Designing a minibinder against the DjlA N-terminal domain

The target is a co-chaperone DjlA N-terminal domain-containing protein from Spirosoma, possibly just one domain of it.

Target sequence: MAVQDLYMGLGALAYAVAKADGQLHSAESRAIRELLEAEPFGDVARCAFTLKEFHNDSPEEAYQFALRYFEANKRFLDRQRKFHFLRIAHTIADSHNDISDCERALLDRLKADLETL

Starting binder, 92 residues: GMSVEEIVNKDVNEKIEELYSFLFNEYSKEIKEKAKSEFFKRLSELIEVALEMRDSKDPEEKKKYYEEFLKKYDEFMKFIKKNKKKKGEENQ

Computed backbone of the complex, before any changes:
């Protein structure tokens, strides 16, 4: 529909990565919301993230939500934006010191899924 | 039976689900473009209060967050009403 809908996807993706290990603390959530706010349409991404946090979605549910938005709006999801979203996901994963096995698997999957869009 | 806490949580959940439905079904058609950033900001803040309420273990703090939630919810509903686009006019 519109380029801002990609950022609904980005917010859900950020949540999926942050929640990959099963727990998301308030300080982490605040840092991620600030990271997302710096993006174009960051208010959209932040809102999507907080909605997923409120509903306590599983990482898989949030990931599938993100993919649906990316797919529906793929004409706006060029190679540069795909790479940028992947970098944001990596940044979130790194905020917990070391990237966990769960986070790494999700990041590898994201790279593959974005390449097929 | 439902405790007071359960009733409050249900009320907050229902209000947020209404707004979520509005976001997905009506928002892009209904809200003025210049108000869209403020819409998302207000929605995020409202949800954040709801999260604080849910995470609070002290019943008095939960009550304070619920009161704050209801105030922000009322303000948000007024904001939505004020910033809706006019689709057509009633000819009266």

The site is helical, with nonpolar target residues such as Val44, Cys47, Leu51 and Phe54 alongside Arg33, Asp43, Arg46 and His55. The binder meets it with helices 1 and 2. All structures and binding effects here are computed, not measured. Each design is made from and compared with the baseline, the best design so far.

In helix 2, binder Glu48 forms salt bridges with target Arg33 and Arg46. What does Glu48Arg do?

Result: It comes out far behind in the prediction. No reliable pose emerges, probably because a positive charge now faces the arginines.

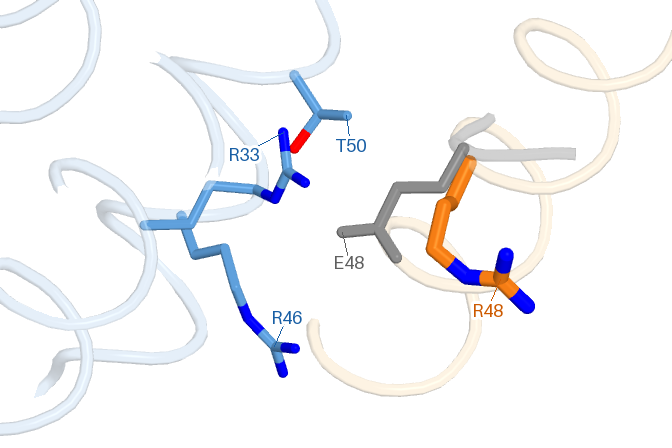
Glu48Arg near target Arg33, Arg46 and Thr50, with the old side chain gray, the new one orange and target residues blue. Throughout, dashed lines are the polar contacts of just the one model drawn; a bond that most other predictions lack is treated as absent in the text.

Binder Asn91, in helix 4, has no lasting contact with the target. How does Asn91Asp compare?

Result: The prediction is about level, and the baseline stays. The aspartate also lies outside the interface.

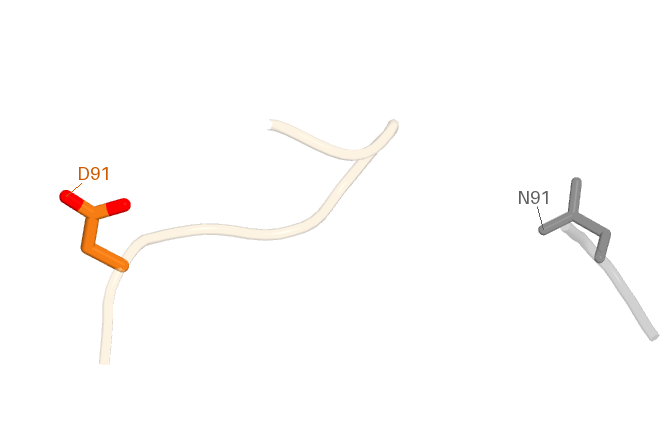
Asn91Asp, with the old binder overlaid on the new pose and no target residue near enough to draw.

In helix 2, binder Phe40 rests against target Asp43, Val44 and Cys47, and binder Leu51 against Glu53 and Phe54. What follows from Phe40Met/Leu51Met?

Result: The pair falls far behind in the prediction, with no dependable pose. Flexible methionines may fit less snugly, but their separate effects are unknown.

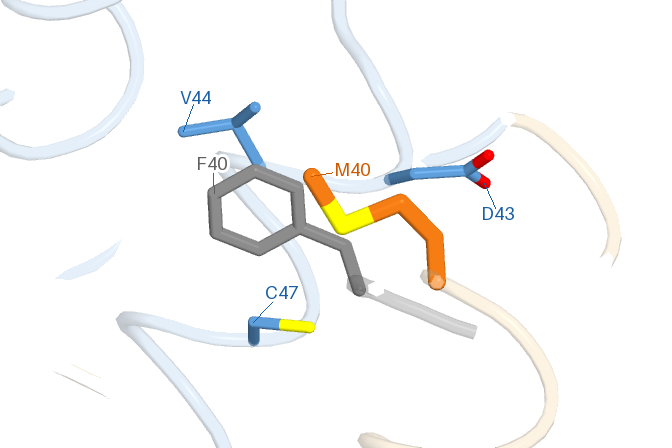
Phe40Met beside target Asp43, Val44 and Cys47.

Binder Val12, in helix 1, touches target Phe54. How does Val12Ile fare?

Result: It comes out ahead in the prediction and becomes the baseline. Ile12 keeps the contact, and its extra carbon may cover the ring better. The gain comes despite binder Phe24 losing touch with target Tyr69.

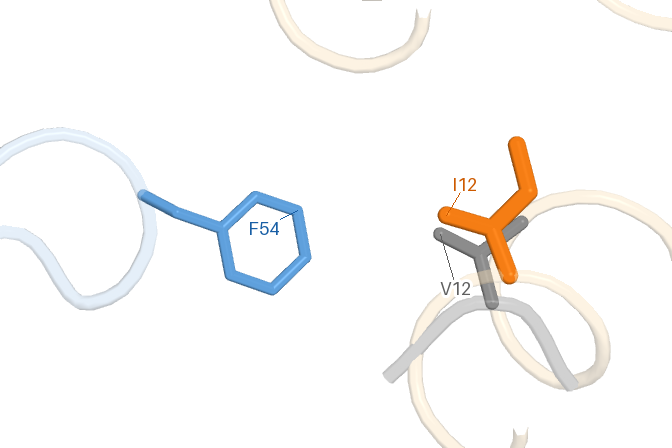
Val12Ile beside target Phe54.

Next along helix 1, binder Asn13 only grazes target Phe54. What about Asn13Asp?

Result: The prediction puts it behind. Asp13 still grazes the ring, while a salt bridge from binder Glu52 to target Arg30 disappears. A charge may be unwelcome beside Phe54, though the local contacts explain little.

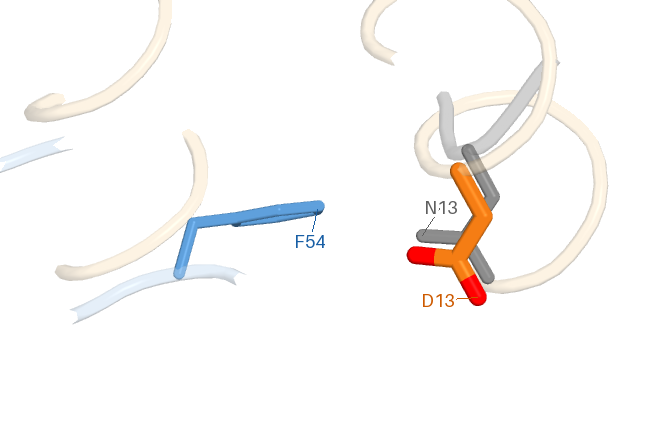
Asn13Asp near target Phe54.

Binder Phe40 covers target Asp43, Val44 and Cys47, and binder Leu43, a turn along helix 2, also meets Cys47. What does Phe40Leu/Leu43Ile do?

Result: This design lands far behind in the prediction and has no trustworthy pose. Both residues remain nonpolar, so size or shape probably matters here, though either change could be responsible.

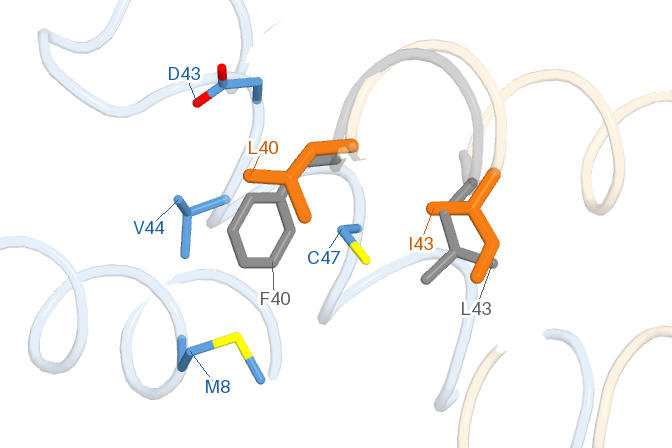
Phe40Leu/Leu43Ile with target Met8, Asp43, Val44 and Cys47.

Binder Arg54, in helix 2, hydrogen-bonds to the backbone of target Phe54, while binder Phe40 lies over the patch around Cys47. How does Phe40Lys/Arg54His compare?

Result: It trails far behind in the prediction, and its placement is uncertain. Lysine brings charge to a largely nonpolar patch, and histidine may be too short to reach the backbone. Either could contribute.

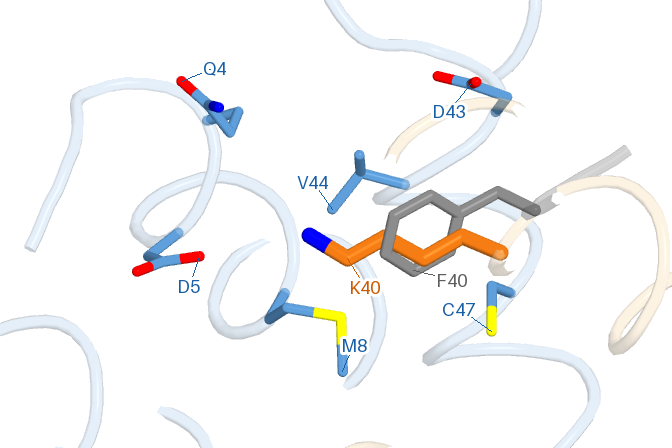
Phe40Lys with target Met8, Asp43, Val44 and Cys47.

Binder Ile16, in helix 1, touches target Phe54, and binder Leu51 touches both Glu53 and Phe54. What happens with Ile16Val/Leu51Met?

Result: The prediction places it far behind, without a reliable pose. Altering both residues may loosen the fit around Phe54, but this design cannot separate their effects.

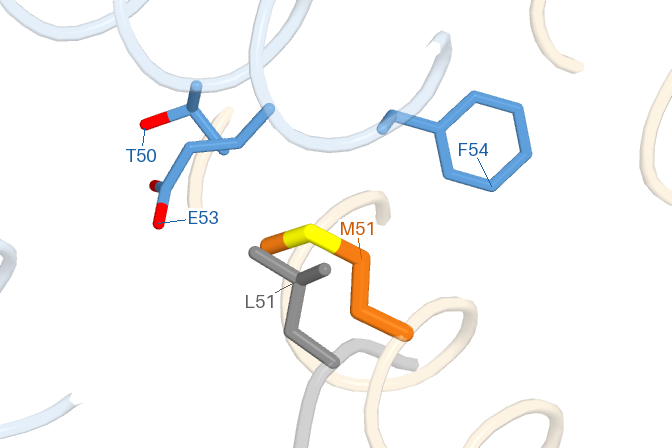
Leu51Met beside target Thr50, Glu53 and Phe54.

In helix 1, binder Tyr20 lies against target Leu51 and His55. How does Tyr20Glu fare?

Result: It comes out far ahead in the prediction and is the new baseline. Glu20 keeps those contacts and hydrogen-bonds to His55, while binder Glu17 loses its bond to that residue. Position 20 may be the better place from which to offer the histidine a carboxylate.

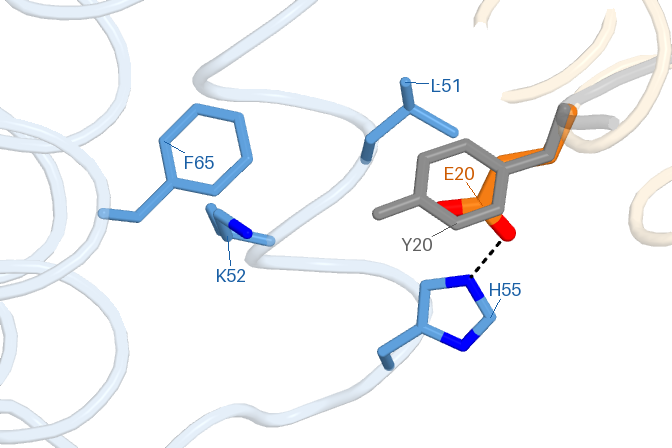
Tyr20Glu among target Leu51, Lys52, His55 and Phe65.

Binder Glu48 lies along target Arg33 and pairs with its charge and that of Arg46. What does Glu48Phe do?

Result: The design drops far behind in the prediction. Phe48 still touches Arg33, but the salt bridges vanish, as does a hydrogen bond from binder Asp55 to target Ser26. Together with Glu48Arg, this suggests that the negative charge is what counts.

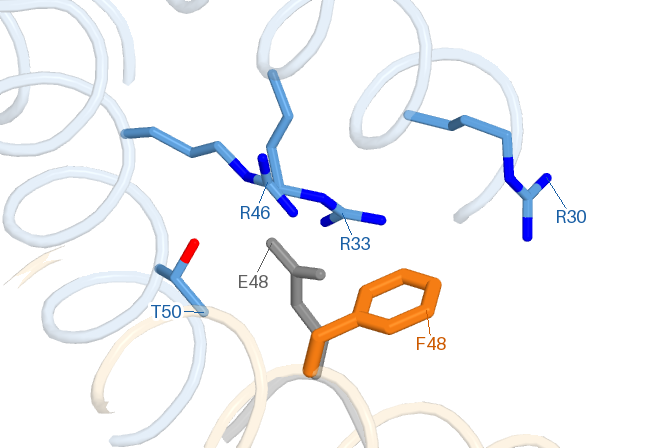
Glu48Phe near target Arg30, Arg33, Arg46 and Thr50.

Binder Asn13 brushes target Phe54, and binder Leu51 sits against Glu53 and Phe54. What follows from Asn13Thr/Leu51Ile?

Result: The pair moves ahead in the prediction, and both changes enter the baseline. The new residues make the same contacts, and the bond from binder Asp55 to target Ser26 is lost, so it seems dispensable. The contacts do not explain the gain, and neither change can be credited alone.

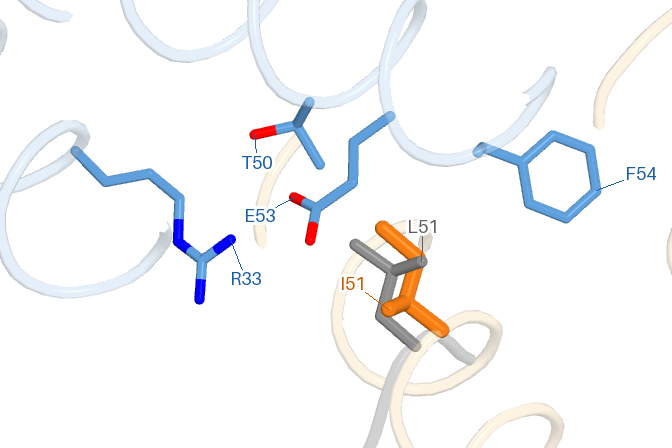
Leu51Ile with target Arg33, Thr50, Glu53 and Phe54.

Binder Ser28, in helix 1, makes no consistent target contact. How does Ser28Glu compare?

Result: It is roughly even in the prediction and is not kept. The glutamate finds no steady partner either.

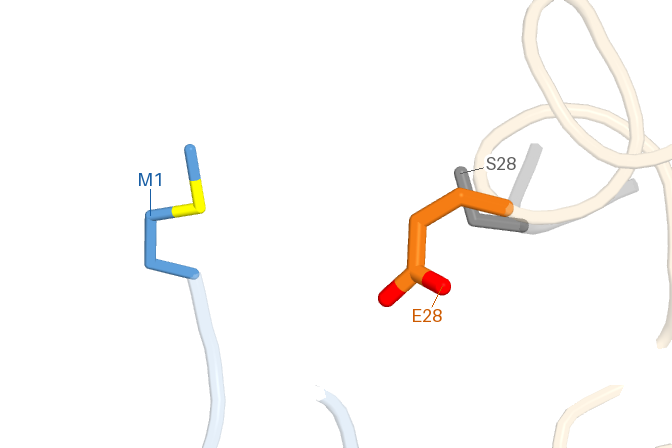
Ser28Glu near target Met1.

The ring of binder Phe40 spans target Asp43, Val44 and Cys47. What does Phe40Ile do on its own?

Result: It comes out behind in the prediction. Ile40 retains Asp43 and Val44 but no longer reaches Cys47. The smaller side chain probably covers too little of the patch, which also fits the earlier paired changes here.

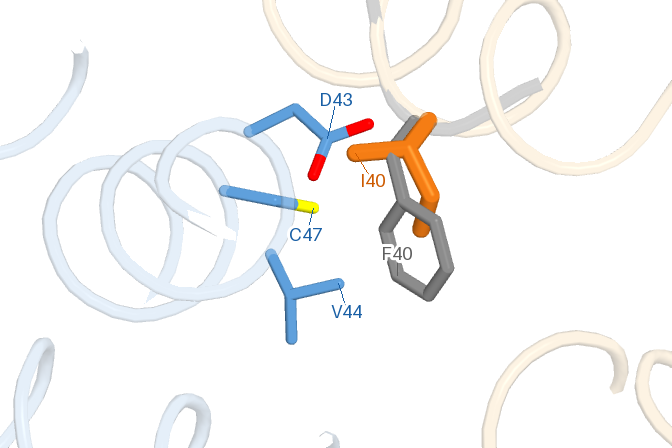
Phe40Ile beside target Asp43, Val44 and Cys47.

In helix 2, binder Ser44 hydrogen-bonds to the backbone of target Cys47. How does Ser44Thr fare?

Result: The prediction is essentially a tie, so serine stays. Thr44 gives up the hydrogen bond and rests against target Arg46 and Thr50, perhaps an even trade.

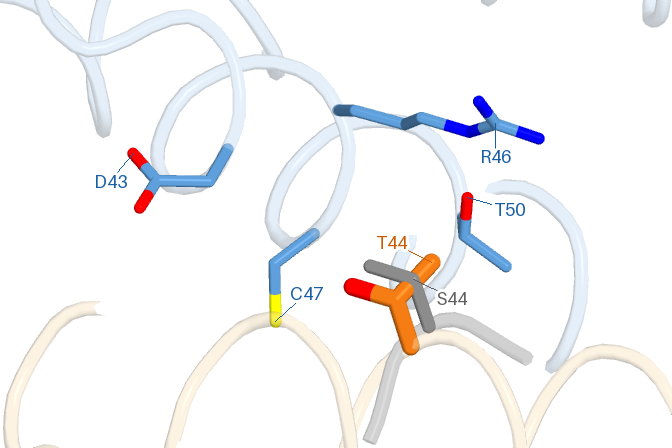
Ser44Thr among target Asp43, Arg46, Cys47 and Thr50.

Binder Ile16 touches target Phe54, whereas binder Glu52, in helix 2, now has no steady partner. What happens with Ile16Val/Glu52Asp?

Result: It draws about level in the prediction, leaving the baseline unchanged. Val16 still meets Phe54, and Asp52 has no lasting contact. Valine seems tolerable, which points toward methionine as the trouble in Ile16Val/Leu51Met, although the baseline has since changed.

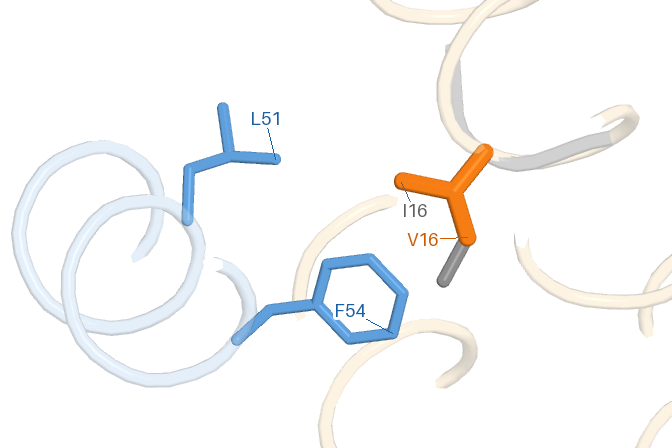
Ile16Val beside target Leu51 and Phe54.

With binder Ile16 still against target Phe54, what does Ile16Leu do?

Result: It comes out far behind in the prediction. Leu16 also touches Phe54, so the contacts give no explanation. Isoleucine and valine both branch at the first side-chain carbon, and that shape may fit better than leucine's.

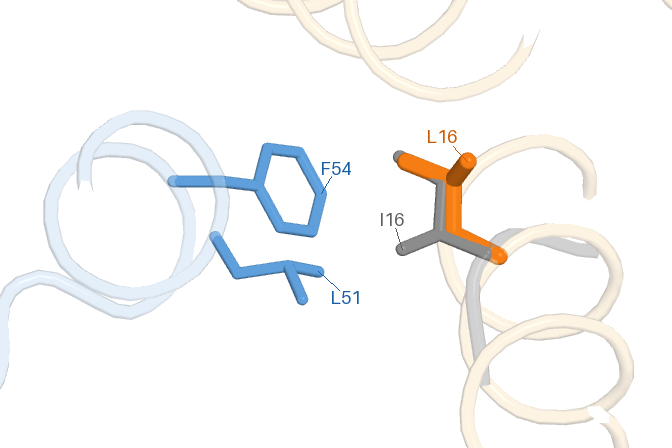
Ile16Leu beside target Leu51 and Phe54.

The best design overall carries Val12Ile/Asn13Thr/Tyr20Glu/Leu51Ile. It comes out far ahead of the start in the prediction, with a confidently modelled interface.

Final sequence: GMSVEEIVNKDITEKIEELESFLFNEYSKEIKEKAKSEFFKRLSELIEVAIEMRDSKDPEEKKKYYEEFLKKYDEFMKFIKKNKKKKGEENQ

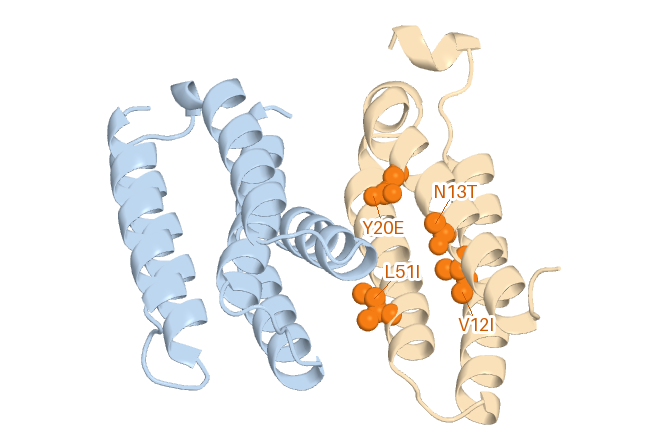
The final complex, with the target pale blue, the binder pale orange and side chains that differ from the start as orange spheres.

The predictions favor a close nonpolar fit around target Phe54, supplied by binder Ile12, Ile16, Ile47, Ala50 and Ile51. They also favor phenylalanine at binder position 40, covering target Asp43, Val44 and Cys47 with Leu43 alongside. Glutamate is preferred at binder position 20, facing target His55, and at 48, facing Arg33 and Arg46. Binder Phe24 adds contact with target Met8, while binder Ser37, Ser44 and Arg54 supply hydrogen bonds, though their individual importance is unsettled and threonine serves about as well at 44.

On these predictions, the binder should avoid arginine or phenylalanine at 48, leucine at 16, aspartate at 13 and a smaller nonpolar residue at 40. Methionine at 51 is suspect but appears only in paired changes. The changes tried at 28 and 91, which lack steady target contacts, make little predicted difference.